# Mutations in a nanobody designed against ribosomal protein L22

The nanobody covered the end of a helix, the following loop and adjacent strands of 60S ribosomal protein L22 from Candidatus Lokiarchaeota archaeon. All structures and binding effects described here were computed, and experiments would be needed to confirm them.

Target sequence: MSETKTITINIKASGTTSKWKDEYTNDLMRSISEMLPHVDVNRKGNELELTAPANFSNRTIKLRIKKFLHQKGLKDKFRPVSYRADDKIGYMVIEKKIIELSYY

Starting nanobody: QVQLQESGGGLVQAGGSLRLSCAASGNISLVLNRGWYRQAPGKEREFVAAISFGGVTDYADSVKGRFTISRDNAKNTVYLQMNSLKPEDTAVYYCASASGKYWGQGTQVTVSS

This is the structural model for those sequences.
């Protein structure tokens, strides 16, 4: 029972564009807390630090982020990608790029 | 700092019922998701039930159908309704945060045959 792991969600979008509102980070934290009974969430600036059992599937977090973005009407603007930095492992929320036609 | 306080334990005859309560005080944001664990004499602590802030639940197979976890968010309290109690349910029951970082002191449940 005592074995746990940390999964980090880095909100890269909050440092690169005004399209990600600060309250979206708190809303994502609440969505995770509301739906995943075995996960604790703590916000540290532009990161969410999740604590979960060691055998917890990290992909469940990716899917929860995707569902949150869809429910918030943000799936066309943002997506989660794999994230690894120093001793942190998890996901990073990044802005989707809009491809514009190159002429006209 | 956050504190978890269990109550509702006691002695009950087999087939009986008890309701445990877990009240949170202090920094409640650290213990939004909560669960119940139990430890019988000479055995390792085991998972019993968990509930998310939104009411999503999970149960150990040994208690499914007999125990119900619930919450009253206005009171910052999580409950464990234990029905059809058996002598093997005898243990100290602990309330804990979902990840197991914060724990209450435990409450004794004793089921006599």
């Amino acid at each position: 029972m005592s074995e746990t792991k940390t999964i980090t969600i880095n909100i890269k979008a909050s440092g690169t564009t005004s399209k990600w509102k600060d309250e979206y980070t708190n809303d994502l934290m609440r969505s995770i807390s509301e739906m995943l009974p075995h996960v604790d969430v703590n916000r540290k600036g532009n990161e969410l630090e999740l604590t979960a059992p060691a055998n917890f599937s990290n992909r469940t977090i990716k899917l929860r982020i995707k569902k949150f973005l869809h429910q918030k009407g943000l799936k066309d603007k943002f997506r989660p990608v794999s994230y690894r930095a120093d001793d942190k492992i998890g996901y990073m929320v990044i802005e989707k790029k809009i491809i514009e036609l190159s002429y006209y | 700092q956050v504190q978890l306080q269990e109550s509702g334990g006691g002695l009950v005859q087999a087939g009986g019922s008890l309701r445990l309560s877990c009240a949170a005080s202090g920094n409640i944001s650290l213990v939004l998701n909560r669960g119940w664990y139990r430890q019988a004499p000479g055995k390792e602590r085991e998972f019993v039930a968990a509930i998310s802030f939104g009411g999503v639940t999970d149960y150990a197979d040994s208690v499914k159908g007999r125990f119900t976890i619930s919450r009253d968010n206005a009171k910052n309290t999580v409950y464990l309704q234990m029905n059809s109690l058996k002598p093997e349910d005898t243990a100290v029951y602990y309330c804990a945060s979902a990840s197991g970082k914060y724990w209450g002191q435990g409450t004794q449940v004793t089921v006599s045959s």

Residues were numbered sequentially along each chain, not by an antibody scheme. Initially, binder Asn33 in CDR1 and Ser52, Phe53 and Gly54 in CDR2 hydrogen-bonded to the target backbone around the helix end, while CDR3 met target His38, Asp40 and Thr51. Each round mutated the best design so far, called the parent.

## Round 1: lysine in place of Gly54

Lysine in place of Gly54 in CDR2 ranked lower than the parent. Glycine had shared a backbone hydrogen bond with target Glu34, but the mutant could not be placed reliably. This close approach may have left little room for a side chain.

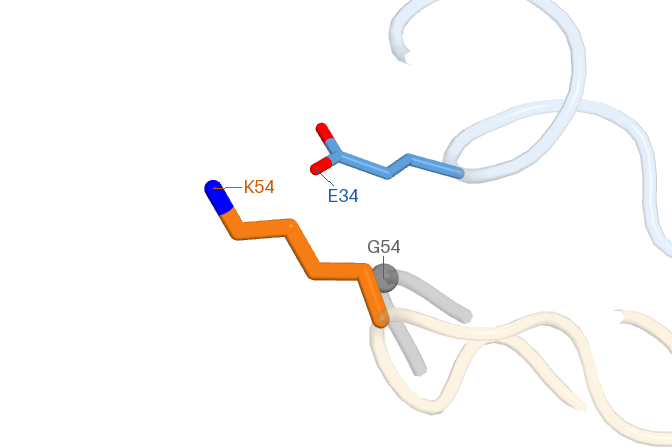
Lysine (orange) in place of Gly54 (gray), with target Glu34 (blue). Only one of the repeated predictions is pictured each time, with dashes for its possible hydrogen bonds; a bond that most other predictions lack is treated as absent in the text.

## Round 2: serine in place of Asn33

Serine in place of Asn33 in CDR1 left the rank about unchanged, so asparagine stayed. Its amide had hydrogen-bonded to the backbone of target Ser33, Leu36 and Val39, whereas serine reached only Ser33. New packing of binder Ala50 and Phe53 may have compensated.

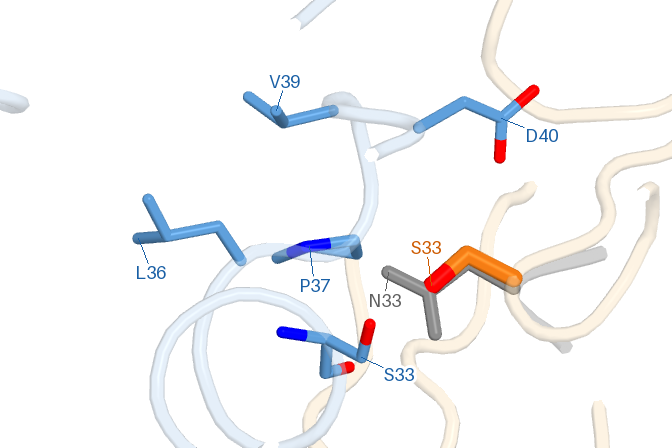
Serine in place of Asn33, with target Ser33, Leu36 and Val39.

## Round 3: glycine in place of Ser52

With glycine in place of Ser52 in CDR2, the design ranked lower. Serine had hydrogen-bonded to the backbone of target Glu34 and rested against target Pro37. Removing its side chain probably cost these contacts, although the mutant's binding mode was uncertain.

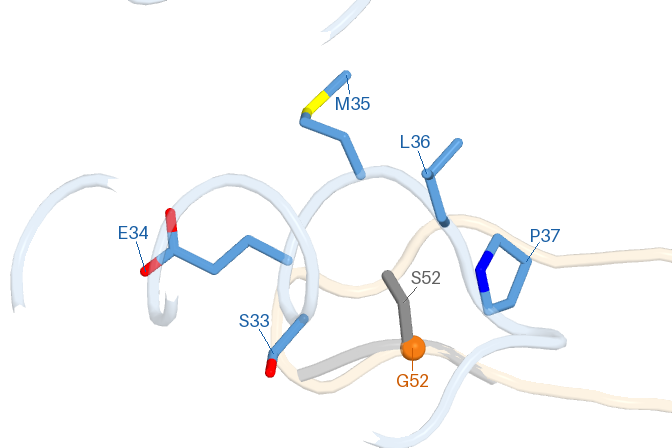
Glycine in place of Ser52, with target Glu34 and Pro37.

## Round 4: asparagine in place of Ser99

Asparagine in place of Ser99 in CDR3 ranked far lower. Serine had hydrogen-bonded to target Asp40 through both backbone and side chain, and lay against target Thr51. No dependable complex emerged; the short, branched amide may have fitted poorly where the hydroxyl had been.

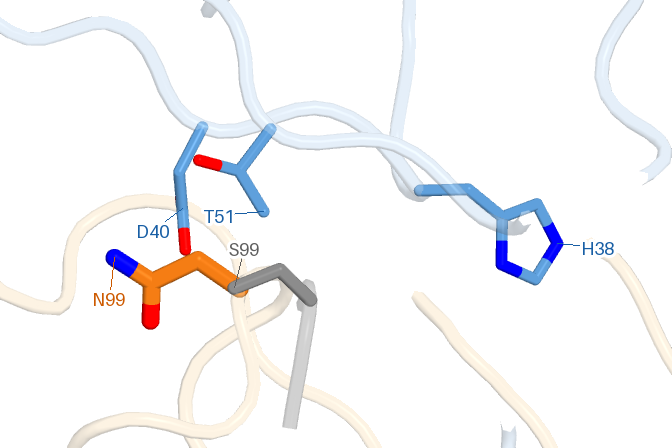
Asparagine in place of Ser99, with target His38, Asp40 and Thr51.

## Round 5: aspartate in place of Ser29

Aspartate in place of Ser29 in CDR1 ranked higher and was carried forward. Serine had made no consistent contact, whereas aspartate formed a salt bridge with target Arg30 and packed against target Met29. Binder Leu32 and Phe53 also settled against target Ser33, and binder Asn33 against target Pro37. The charge pair plausibly steadied the loops on the helix.

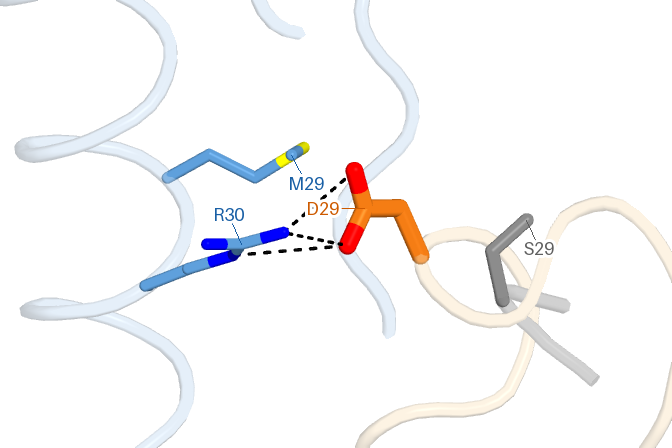
Aspartate in place of Ser29, with target Met29 and Arg30.

## Round 6: glutamate in place of Asp58

The design ranked lower with glutamate in place of Asp58 in CDR2. Both acids hydrogen-bonded to and packed against target His38, so the contacts did not explain the difference. The longer side chain may have been costlier to immobilize.

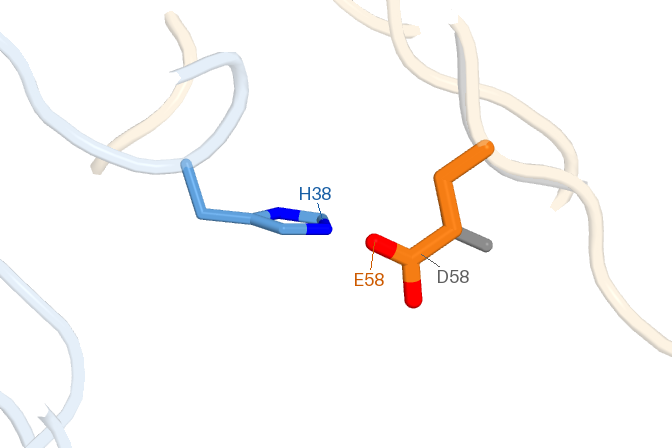
Glutamate in place of Asp58, with target His38.

## Round 7: phenylalanine in place of Asp29

Phenylalanine in place of Asp29 ranked lower. The ring found no lasting partner, and the salt bridge to target Arg30 disappeared along with the packing gained in round 5. This site apparently rewarded complementary charge over hydrophobic bulk.

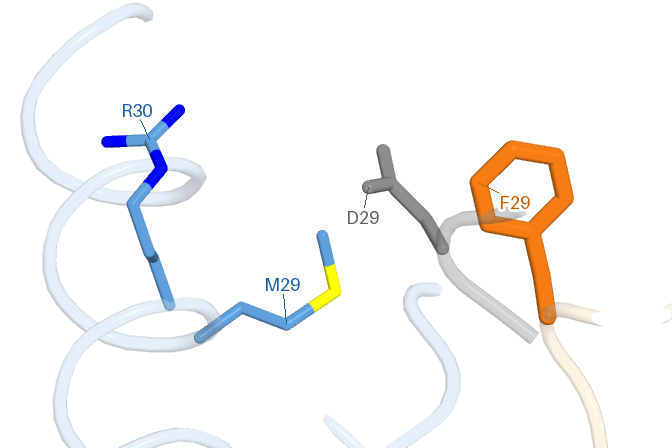
Phenylalanine in place of Asp29, with target Met29 and Arg30.

## Round 8: serine in place of Ala98

Serine in place of Ala98 in CDR3 ranked about level with the parent and was not retained. Packing against target His38 and a backbone hydrogen bond to target Asp40 persisted. The hydroxyl added a bond to the backbone of target Pro37, perhaps only repaying the cost of shedding water.

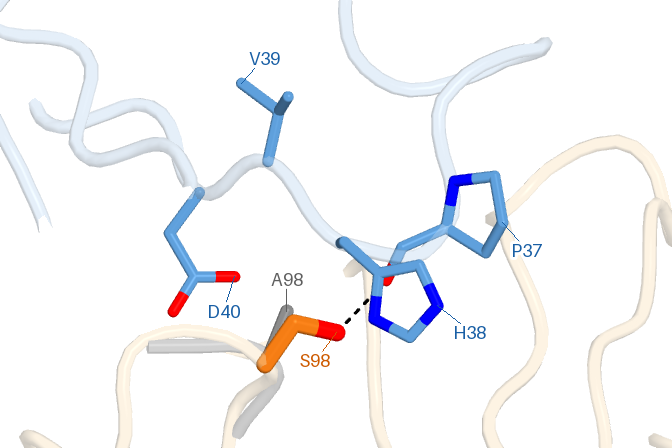
Serine in place of Ala98, with target Pro37, His38 and Asp40.

## Round 9: glutamine in place of Ser99

Glutamine in place of Ser99 ranked higher, giving a new parent. The backbone hydrogen bond to target Asp40 remained, but the side chain now bonded to the backbone of target His38 instead of Asp40, and lay along target Thr51 and Ala52. Binder Asn33 lost its packing against target Pro37. Being one methylene longer than asparagine probably let glutamine position its amide productively.

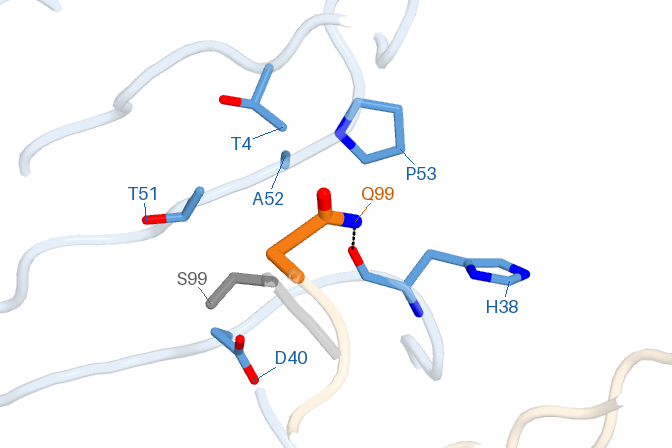
Glutamine in place of Ser99, with target His38, Asp40, Thr51 and Ala52.

## Round 10: serine in place of Asp29, leucine in place of Gln99, threonine in place of Lys101

Together, serine in place of Asp29, leucine in place of Gln99 and threonine in place of Lys101 ranked far lower. Serine gave up the salt bridge to target Arg30. Leucine still packed against target Thr51 and Ala52, but its side chain could not hydrogen-bond to target His38. In CDR3, threonine bonded to target Asp40, whereas lysine had only grazed target Asn42. Binder Phe53 also lost packing against target Arg30 and Glu34. The losses seemingly outweighed the gain, though no single mutation could be blamed.

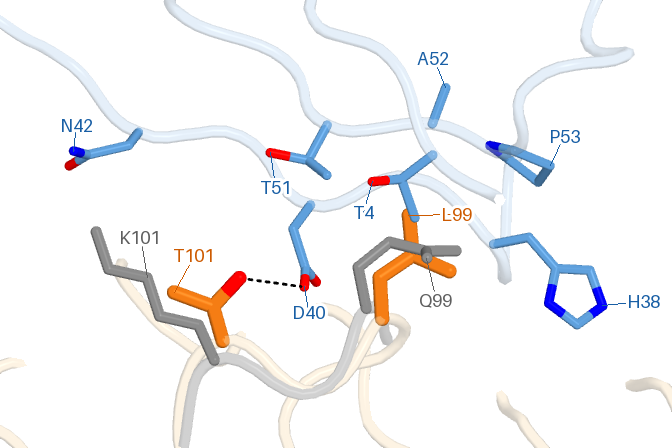
Leucine in place of Gln99 and threonine in place of Lys101, with target His38, Asp40 and Thr51.

## Round 11: arginine in place of Ser52

Arginine in place of Ser52 sent the rank far lower. Serine had nestled against target Met35 and Pro37 while bonding to the Glu34 backbone; the mutant had no well-defined placement. Taken with the glycine result, this suggested a site suited to a small polar side chain.

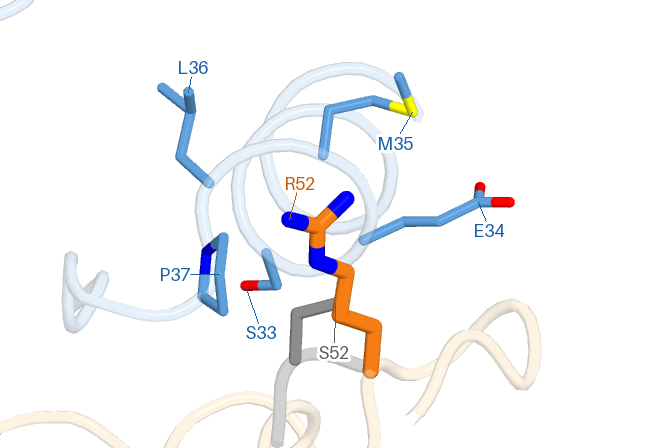
Arginine in place of Ser52, with target Glu34, Met35 and Pro37.

## Round 12: methionine in place of Leu30

Methionine in place of Leu30 in CDR1 made little difference to the rank, and the parent stood. Both residues merely brushed target Asn42. Binder Gln99 gained packing against target Asp40, without evident benefit.

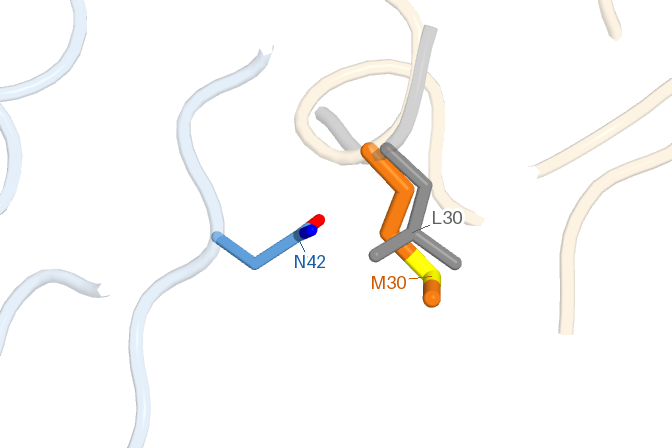
Methionine in place of Leu30, with target Asn42.

## Round 13: valine in place of Leu30

Valine in place of Leu30 roughly tied with the parent and was set aside. Contact with target Asn42 remained marginal, suggesting that size mattered little at this edge of the interface.

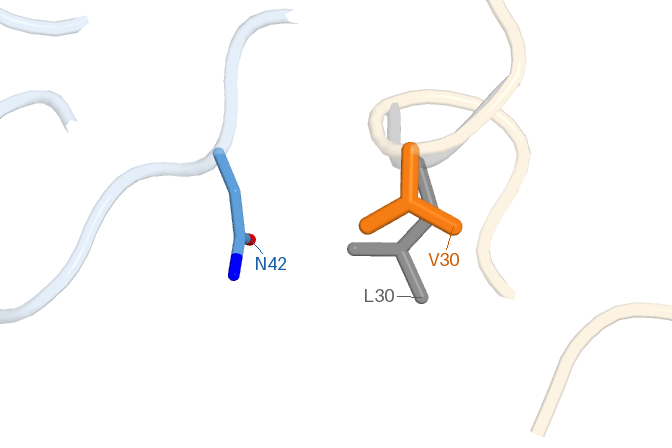
Valine in place of Leu30, with target Asn42.

## Round 14: glutamate in place of Gly54, glycine in place of Asp58, arginine in place of Lys101

A design combining glutamate in place of Gly54, glycine in place of Asp58 and arginine in place of Lys101 ranked far lower. Its position on the target was unresolved. Glutamate may have crowded or repelled target Glu34, and glycine removed the side chain that had bonded to target His38. Lysine had scarcely reached target Asn42. The individual effects could not be separated.

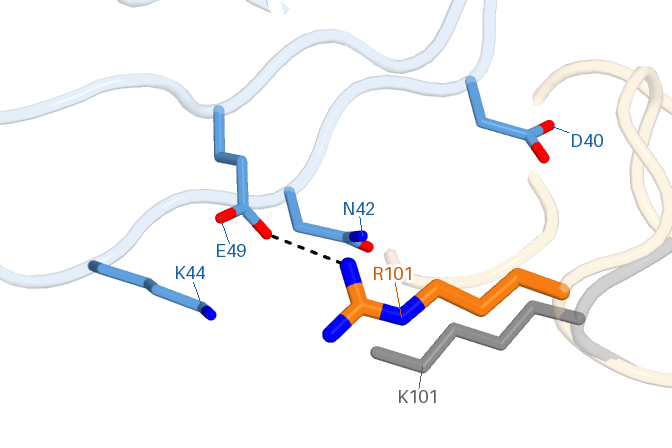
Arginine in place of Lys101, with target Asp40, Asn42, Lys44 and Glu49.

## Round 15: serine in place of Gly55

The rank was essentially unchanged with serine in place of Gly55 in CDR2, and glycine remained. Either residue only skimmed target Glu34. Elsewhere, binder Leu30 packed against target Asn42 and binder Lys101 approached the like-charged target Lys44, possibly with offsetting effects.

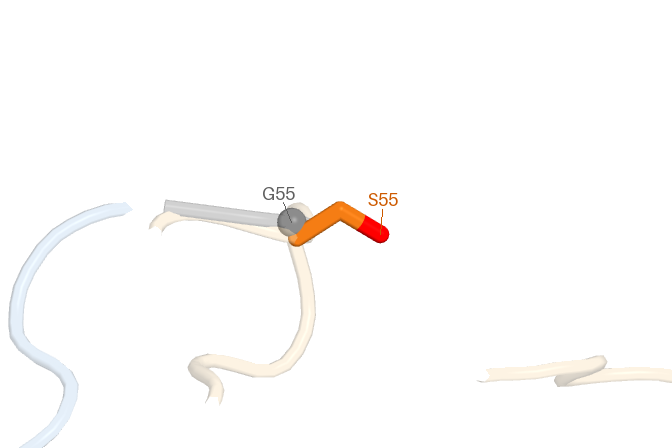
Serine in place of Gly55, with no target residue near enough to draw.

## Round 16: serine in place of Leu30, leucine in place of Phe53, proline in place of Ala98

Serine in place of Leu30, leucine in place of Phe53 and proline in place of Ala98 jointly ranked higher, and all were carried forward. Serine, like its predecessor, hardly touched target Asn42. Leucine preserved phenylalanine's packing against target Arg30, Ser33 and Glu34, and its backbone bond to Ser33.

Proline, lacking a backbone NH, lost alanine's hydrogen bond to target Asp40 but extended the packing from target His38 to Pro37 and Asp40. Binder Ala50 also met target Pro37, and binder Gly54 gained a further hydrogen bond to target Glu34. Closer packing or a stiffer CDR3 may have helped, but none of these mutations was tested alone.

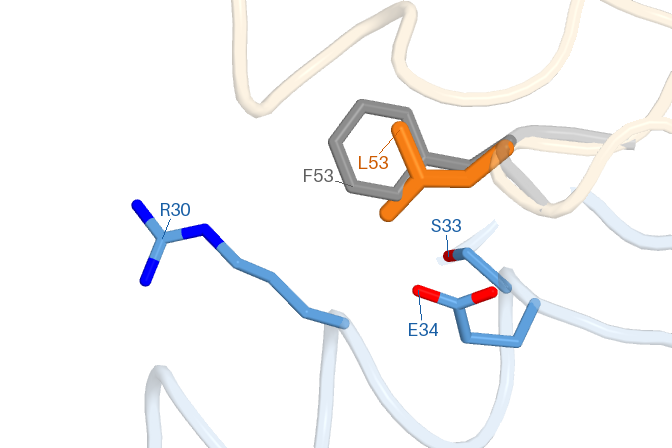
Leucine in place of Phe53, with target Arg30, Ser33 and Glu34.

## Round 17: proline in place of Gly55

Proline in place of Gly55 ranked lower. Glycine's faint contact with target Glu34 vanished, as did the added bond from binder Gly54 and the parent's salt bridge between binder Lys101 and target Glu49. Since serine had been tolerated here, proline's constrained backbone probably distorted the CDR2 turn.

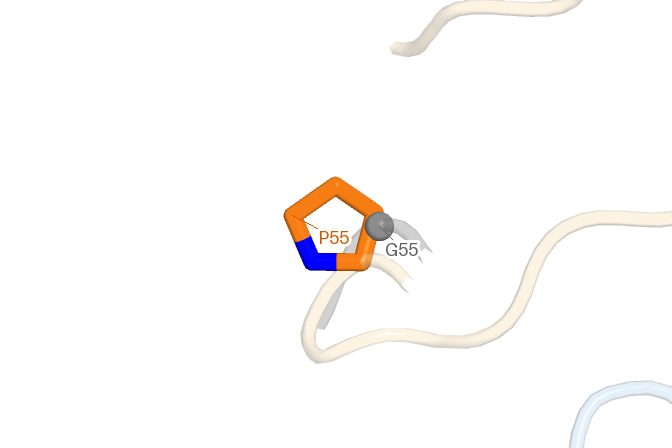
Proline in place of Gly55, with no target residue near enough to draw.

## The resulting design and the target's preferences

The best design came from round 16 and ranked far higher than the start. It carried Asp29, Ser30, Leu53, Pro98 and Gln99.

Final nanobody: QVQLQESGGGLVQAGGSLRLSCAASGNIDSVLNRGWYRQAPGKEREFVAAISLGGVTDYADSVKGRFTISRDNAKNTVYLQMNSLKPEDTAVYYCASPQGKYWGQGTQVTVSS

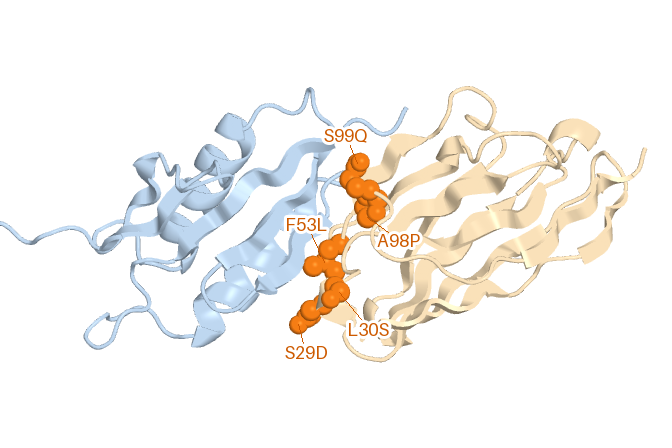
The final complex, with the target pale blue, the binder pale orange and side chains differing from the start as orange spheres.

Along the target helix, the predictions favored an acid at binder position 29 opposite target Arg30, with hydrophobic packing from binder Leu32, Leu53 and Val56. Around the helix end, they favored hydrogen bonds to the target backbone from asparagine or serine at binder position 33, serine at 52 and glycine at 54. Target His38 was met by binder Phe47, the short acid Asp58 and the compact Pro98, while binder position 99 was best served by glutamine's long amide.

Binder position 30 tolerated varied side chains. The predictions disfavored phenylalanine at binder position 29, glycine or arginine at 52, lysine at 54, proline at 55, glutamate at 58 and asparagine at 99.